# A nanobody on the helices and strands of a MarR regulator

The surface covered by this nanobody combines a helical face with neighbouring strands and loops, where charged side chains lie among hydrophobic ones. It belongs to a MarR family transcriptional regulator from Sphaerisporangium. Every structure here is modelled, so each effect on binding should be read as a prediction rather than a measurement.

Target sequence: MTGPPPLPHAVLRLIEIQVAMLERRYPGWEITRLMTREGVPGGWLARRRTAVTHSQRVAGVLRDLVRDDAVDLVVALEVQGEIERAMGCVPRQAGRGDGP

Starting nanobody: QVQLVESGGGLVQAGGSLRLSCAASGFTLDYYTVHWYRQAPGKEREWVAAIGSFTGDIHYADSVKGRFTISRDNAKNTVYLQMNSLKPEDTAVYYCNVRPSVAYRPGEEYWGQGTQVTVSS

The predicted pose of the binder on its target:
């Protein structure tokens, strides 16, 4: 491990706010901001906090999602939510926006 | 030189409390999300709780919500798990794990060696 990343603290804090906002919306997922070796934004990783069972994997539940930008990641996260709701793996919540 | 060391495990009666610590050395926790995981004999390792780096946002597994409290003390480079209202089902080896919230290498993480928690009925 090395010390702080090369990015300015203000940029790191903005990224942390974005991560926190996504994790508040998708609390079962850990969100990571990916950087290139040069310290340029290189994408987003979402990883489920809990293990994915074999039956879930067969149904299309993924442990990890990687996307180039946050909008594409949100779309992928919403699709994962729909797959889980179709299986009954995640309780459906009244009044929530499920989709688009 | 980089180490995570868990401590505070032990034997406790059901309904009791324990406080686990995860101390980091050789690096600072400031830029890392810290997780607690646990593994009971014959079971898969399961996630328990997480605390974010700068924002300090906290997440819990449903099985521990309301009973466990994760906290961070960056001045001591340590994360804690306060475990209250312990049940026999909480018996496991507890591990701390760190992952950067901003990663230059996908999949970068570090694990401690674990501390045993045993809850007797």
């Amino acid at each position: 491990m090395t010390g702080p990343p090369p990015l300015p603290h203000a940029v790191l804090r903005l990224i942390e706010i974005q991560v926190a906002m996504l994790e508040r919306r998708y609390p079962g997922w850990e969100i990571t901001r990916l950087m290139t070796r040069e310290g340029v934004p290189g994408g987003w990783l979402a990883r489920r906090r809990t293990a994915v069972t074999h039956s879930q994997r067969v149904a299309g539940v993924l442990r990890d999602l990687v996307r180039d930008d946050a909008v594409d990641l949100v779309v992928a996260l919403e699709v994962q939510g729909e797959i889980e709701r179709a299986m009954g793996c995640v309780p459906r919540q009244a009044g929530r926006g499920d989709g688009p | 030189q980089v180490q995570l060391v868990e401590s505070g495990g032990g034997l406790v009666q059901a309904g009791g409390s324990l406080r686990l610590s995860c101390a980091a050395s050789g690096f600072t926790l400031d830029y890392y999300t810290v997780h607690w995981y646990r593994q009971a004999p014959g079971k898969e390792r399961e996630w328990v709780a997480a605390i974010g780096s700068f924002t300090g946002d906290i997440h819990y597994a449903d099985s521990v919500k309301g009973r466990f409290t994760i906290s961070r003390d960056n001045a001591k480079n340590t994360v804690y798990l306060q475990m209250n209202s312990l049940k026999p089902e909480d018996t496991a080896v507890y591990y701390c794990n760190v992952r950067p919230s901003v990663a230059y290498r996908p999949g970068e993480e570090y694990w401690g060696q674990g501390t045993q928690v045993t809850v007797s009925s």

Residues are numbered sequentially along each chain, without an antibody numbering scheme. At the outset, the binder's CDR1 meets the target near H9 and E30, CDR2 lies along the helix from R13 to R24, and CDR3 pairs with the strand bearing R33 and M35. Each round makes substitutions in the incumbent, the best design so far, and is judged against it.

## CDR1 and the neighbouring loops

Round 1 makes T33N in CDR1, where the threonine only grazes the target's E30. With this substitution, the complex is predicted to form more readily. The asparagine rests against E30, probably because its amide reaches further and suits a carboxylate partner. Nearby, the binder's F54 gains contact with the target's V19, while its S53 loses a hydrogen bond to E16. The variant becomes the incumbent.

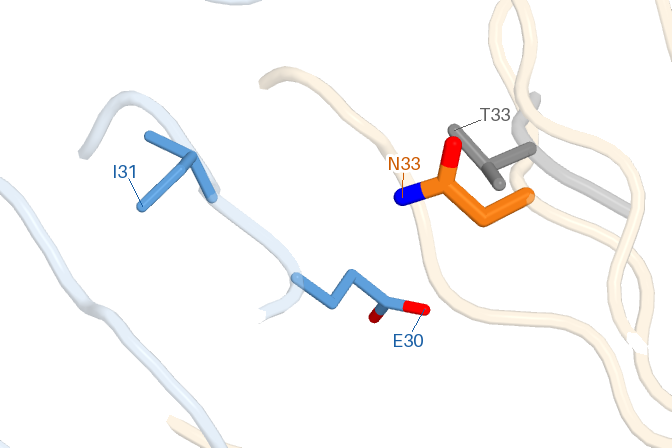
T33N beside the target's E30 and I31, with the old side chain gray, the new one orange and target residues blue. Only one of the repeated predictions is pictured each time, with dashes for its possible hydrogen bonds; the text goes by what most predictions agree on, which may be fewer bonds.

Round 2 combines Y32T, at a CDR1 position without steady contact, with Y104Q, which removes a CDR3 ring lying against the target's M35, T36 and R37. As a result, predicted affinity is lost. The nanobody adopts a different pose, with the glutamine hydrogen bonding to the target backbone at I31 and R33. These bonds may be poor compensation for the ring's broad contact, although Y32T could also contribute.

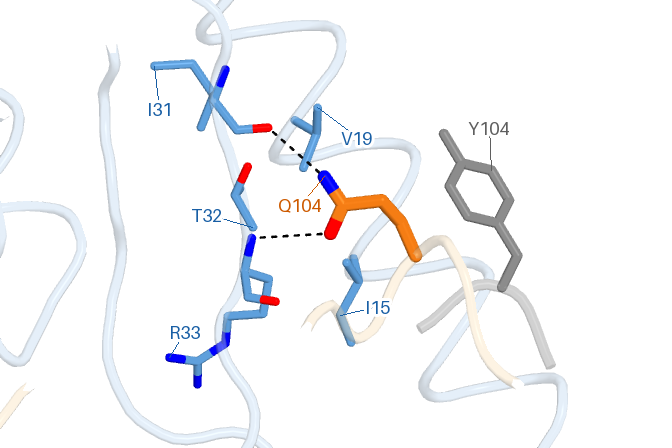
Y104Q near the target's I31, T32 and R33, with the old binder laid onto the new pose.

Round 3 pairs N33V, removing the amide beside the target's E30, with D57L, at a CDR2 position now lacking steady contact. The variant is expected to perform far worse than the incumbent. The pose shifts: the valine meets the target's E16, the leucine brushes I17, and the binder's H35 loses its hydrogen bond to E30. Valine cannot donate a side-chain hydrogen bond, which may loosen the hold on that glutamate.

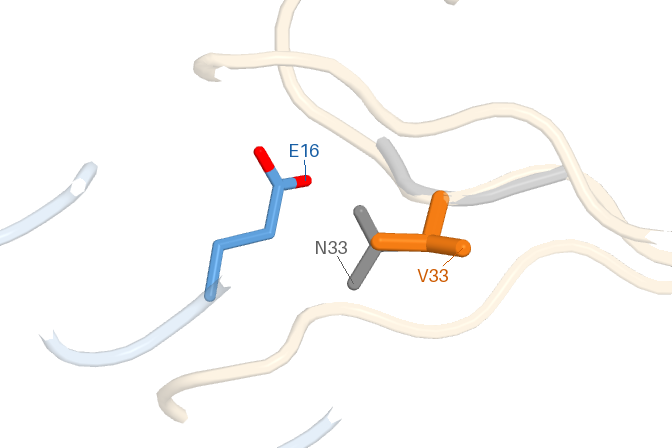
N33V and the target's E16, with the old binder laid onto the new pose.

Round 4 introduces Y32V, again without a steady contact to disturb, and F54N, replacing a CDR2 ring that covers the target's E16 and V19. Modelled binding strength seems far lower than for the incumbent. The valine finds no partner, and the asparagine hardly reaches E16. Lost coverage of the helix is a plausible cause, though the two substitutions are not separated.

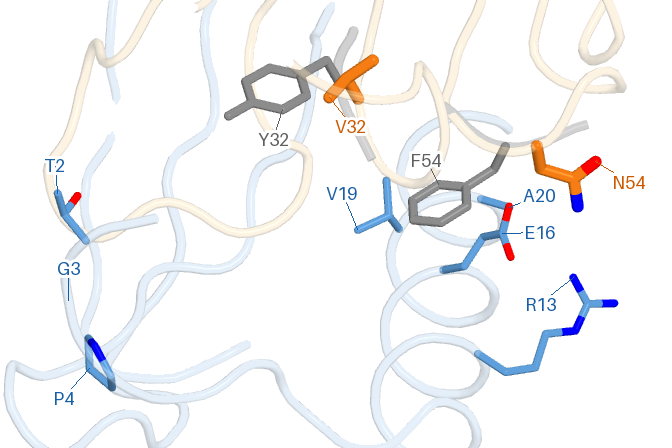
F54N and Y32V, with target residues including P4, R13, E16 and V19.

## Loop backbones and the strand edge

Round 5 makes S53P in CDR2, where the serine has no steady contact, and E109Q in CDR3, where the glutamate skims the target's R47. Predicted binding drops sharply. No reliable pose emerges, so the cause is uncertain: proline may distort CDR2, or glutamine may forfeit a weak attraction to the arginine.

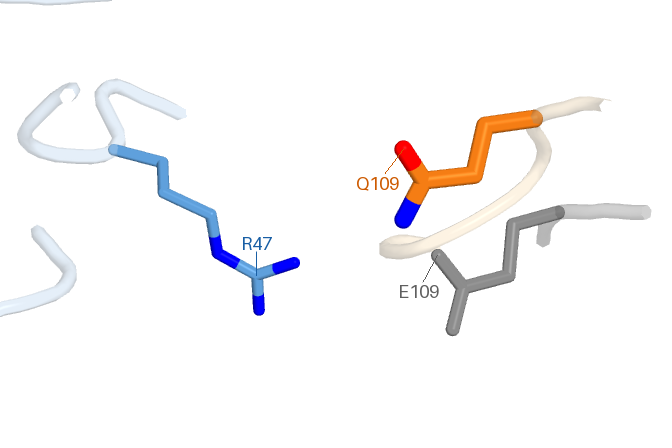
E109Q beside the target's R47.

Round 6 couples V102T with Y110E. The binder's valine nestles against the target's I15 and M35, whereas its tyrosine has no lasting partner. The complex is predicted to form far less readily, and the nanobody cannot be placed with confidence. Threonine retains valine's shape but brings a hydroxyl into a hydrophobic patch, a likely penalty to which the new glutamate may add.

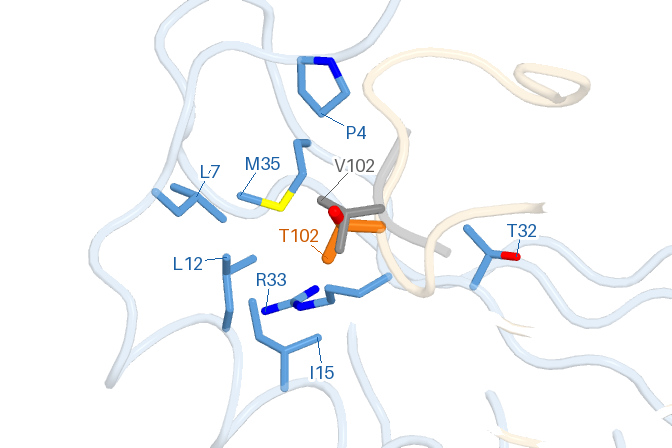
V102T among target residues including L7, L12, I15 and M35.

Round 7 tests S53P alone, replacing the same unengaged serine. Much of the computed affinity is lost, again without a dependable pose. Proline is therefore sufficient to account for round 5, leaving the effect of E109Q unknown. Since no steady contact is removed, the likely explanation is that proline's ring restricts the CDR2 backbone.

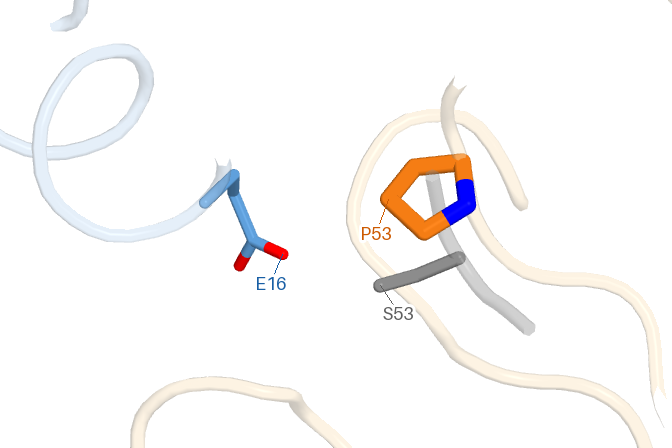
S53P beside the target's E16.

Round 8 makes S101D, at a CDR3 residue whose backbone hydrogen bonds to that of the target's R33. The variant is predicted to perform far worse than the incumbent, and its placement is unresolved. Aspartate brings negative charge close to the target's E16, E23 and E30, and repulsion probably disrupts the strand pairing.

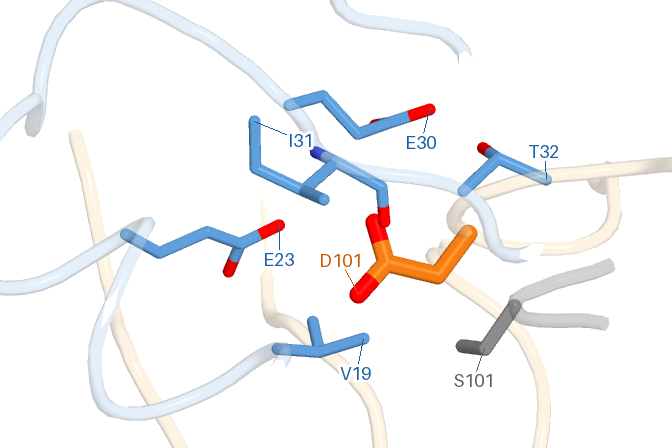
S101D near the target's V19, E23, E30 and T32, with the variant laid onto the earlier design's pose.

Round 9 makes Y110W, enlarging a CDR3 ring that has no steady contact with the target. Predicted binding strength seems about level with the incumbent's. The tryptophan likewise finds no partner, suggesting that extra aromatic surface is tolerated here but unused. The incumbent is retained.

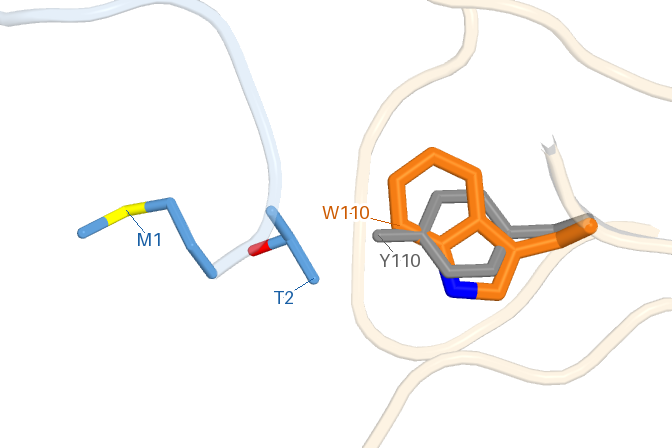
Y110W with the target's M1 and T2.

## The helical face and its flanks

Round 10 joins F54H, at the ring covering the target's E16 and V19, to D57K, at the unengaged CDR2 aspartate. Given these substitutions, modelled binding drops steeply. The histidine keeps contact with E16, and the lysine reaches A20. As in round 4, a smaller, more polar residue may cover the helix less well than phenylalanine, but a lysine near the target's R24 could also be unfavorable.

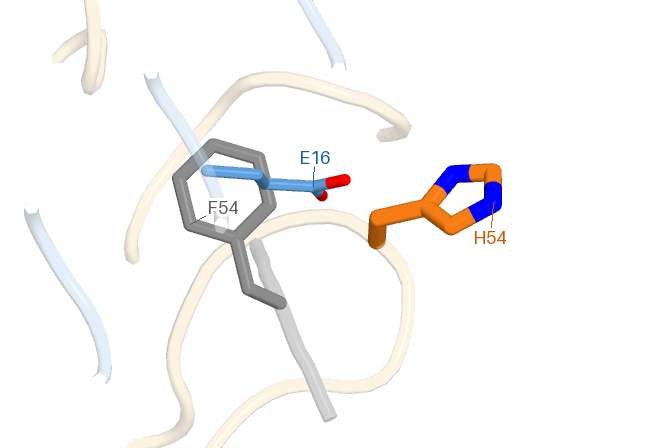
F54H and the target's E16, with the old binder laid onto the new pose.

Round 11 makes P106H, replacing a CDR3 proline in light contact with the target's L34 and L45. The complex is expected to form much less readily, and no convincing arrangement is found. Such faint contacts hardly explain the effect; proline may hold the loop in shape, or histidine may be too bulky here.

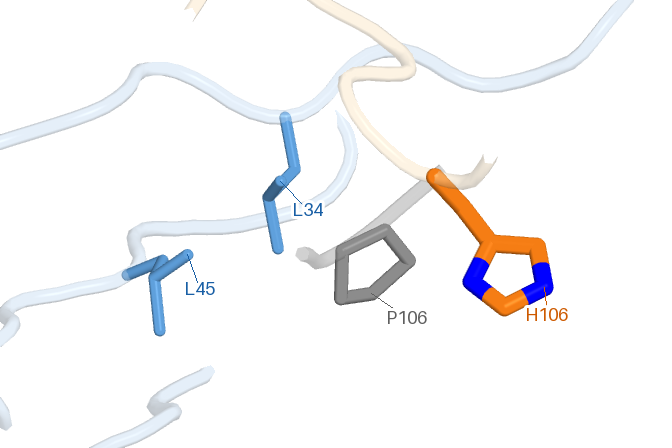
P106H near the target's L34 and L45, with the variant laid onto the earlier design's pose.

Round 12 combines H59E and Y104V. The binder's histidine hydrogen bonds to the target's R49 and the backbone of P27, while its tyrosine lies along M35, T36 and R37. Predicted affinity suffers a large loss, and the pose becomes uncertain. Either substitution could be responsible, since glutamate cannot donate a hydrogen bond as histidine does, and valine covers much less surface than tyrosine.

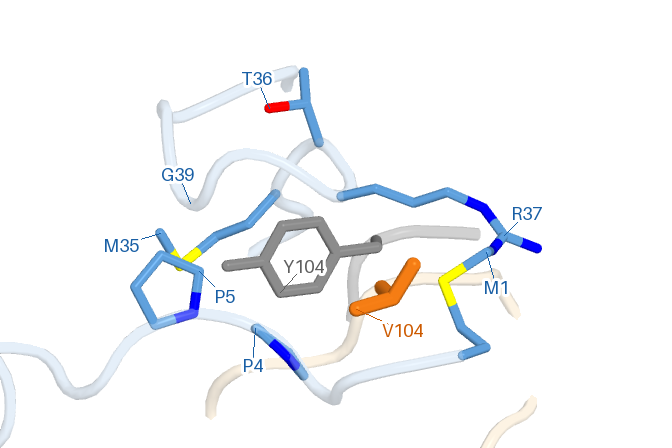
Y104V with target residues including P5, M35, T36 and R37.

Round 13 reverts the residue beside the target's E30 through N33T and adds D57L at the free aspartate. The variant is computed to perform far worse than the incumbent. The leucine has no steady partner, the threonine grazes the target's E16, and the pose shifts, again breaking the bond from the binder's H35 to E30. The resemblance to round 3 suggests that asparagine helps anchor CDR1, but both rounds also contain D57L.

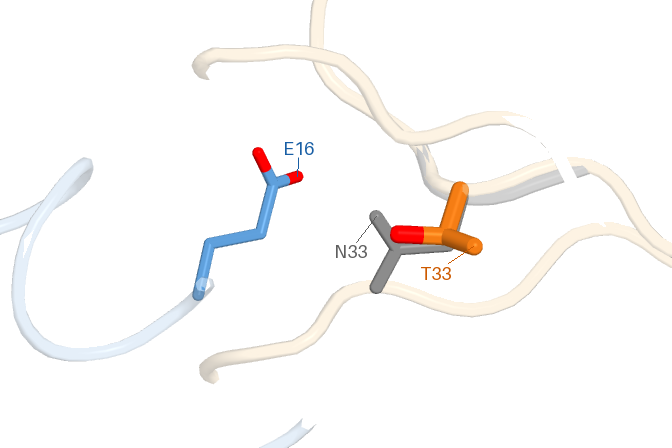
N33T and the target's E16, with the old binder laid onto the new pose.

Round 14 makes D57L together with R105D in CDR3; neither original residue has a steady contact. Predicted binding strength seems higher than for the incumbent. The leucine settles against the target's R24, plausibly using the arginine's aliphatic stem, while the new aspartate has no lasting partner. The binder also gains hydrogen bonds from H59 to E23 and from the P106 backbone to R47. Credit cannot be divided, but leucine is evidently acceptable here, which points toward position 33 in rounds 3 and 13. Both substitutions are carried forward.

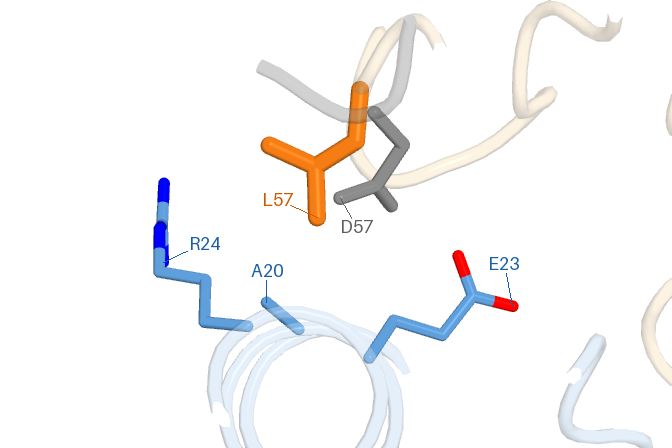
D57L beside the target's A20, E23 and R24.

## Between helix and strand

Round 15 introduces G52Q in CDR2 and the reversion D105R, both at positions without steady contact. Predicted binding drops markedly. The glutamine only brushes the target's E16, V19 and A20, the arginine skims L34, and the bond from the binder's P106 to R47 disappears. Glutamine may add bulk without a useful interaction, or the restored arginine may unsettle CDR3.

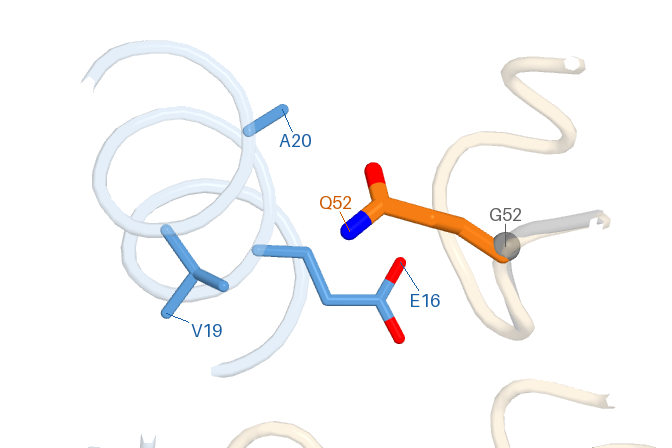
G52Q near the target's E16, V19 and A20, with the old binder laid onto the new pose.

Round 16 pairs Y32K with Y104N. In this incumbent, the binder's Y32 touches the target's T2, and its Y104 spans P5, M35, T36 and R37. The complex is predicted to form far less readily, with no trustworthy pose. Every replacement of Y104 has fared poorly, consistent with a need for its ring, although each came with a second substitution.

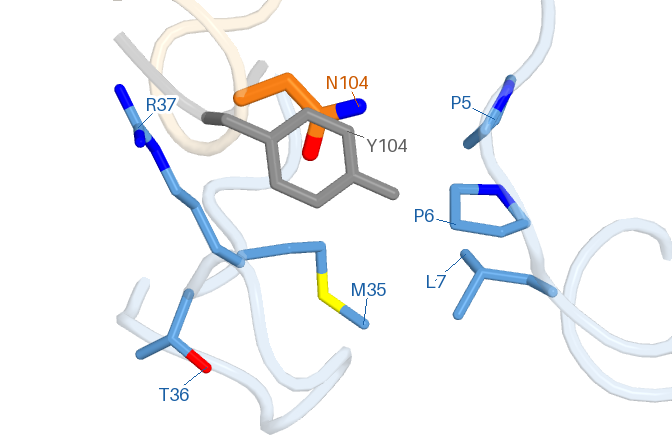
Y104N near the target's P5, M35, T36 and R37, with the variant laid onto the earlier design's pose.

Round 17 makes G52R and A103R. The glycine has no steady contact, while the alanine pairs through its backbone with the target's R33 and M35. As a result, predicted affinity is gained. The binder's R52 forms salt bridges with the target's E16 and E23, lies against V19 and hydrogen bonds to the I31 backbone. Its R103 preserves the strand pairing and adds a salt bridge to E30 and a hydrogen bond to T32, despite approaching the like-charged R47. Both arginines appear to complement the acidic surface, with a charge that glutamine at position 52 lacked, though neither is tested alone. This variant becomes the incumbent.

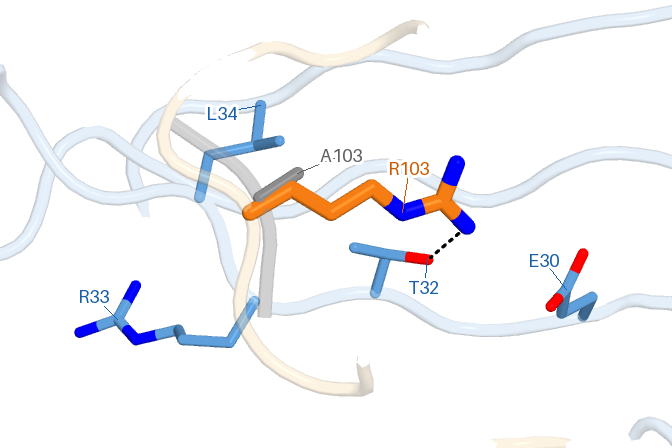
A103R with the target's E30, T32, R33 and L34.

Round 18 combines R52G, removing the bridges to the target's E16 and E23, with R99K, altering a CDR3 residue salt-bridged to E30. The variant is expected to perform far worse than the incumbent, and no pose is well supported. Losing the bridges probably matters, but earlier incumbents managed with glycine, so lysine's shorter reach may contribute as well.

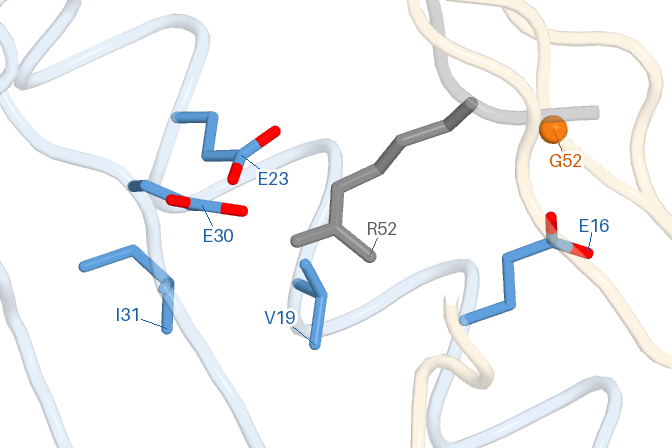
R52G with the target's E16, V19, E23, E30 and I31.

## What the target asks of a binder

The best design is that of round 17, carrying T33N, G52R, D57L, A103R and R105D. It is predicted to bind far better than the starting nanobody, and its interface is modelled with confidence.

Final nanobody: QVQLVESGGGLVQAGGSLRLSCAASGFTLDYYNVHWYRQAPGKEREWVAAIRSFTGLIHYADSVKGRFTISRDNAKNTVYLQMNSLKPEDTAVYYCNVRPSVRYDPGEEYWGQGTQVTVSS

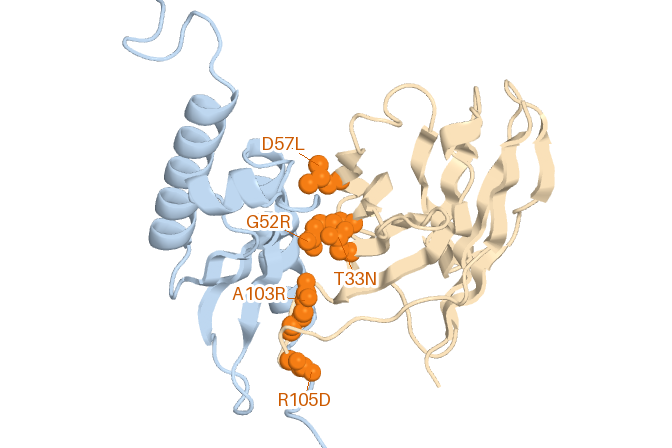
The final complex, with the target pale blue, the binder pale orange and side chains that differ from the start as orange spheres.

The predictions favor positive charges and hydrogen-bond donors facing the target's glutamates. The binder's R52 spans E16 and E23, while its N33, H35, R99 and R103 gather around E30. Its H59 links the target's E23 and R49, and the backbone at positions 101 and 103 pairs with the target's strand.

Around this polar centre, the models favor aromatic and hydrophobic side chains: the binder's Y31 against H9 and L12, F54 and L57 along the helix, V102 against I15 and M35, Y104 over M35, and P106 against L34. Aspartate at 105 accompanies a predicted gain without a direct contact to explain it.

The clearest things to avoid, each tested alone, are proline at binder position 53, aspartate at 101 and histidine at 106. On the weaker evidence of paired substitutions, the predictions also disfavor threonine or valine at 33, a polar residue at 102, and smaller side chains in place of F54 and Y104.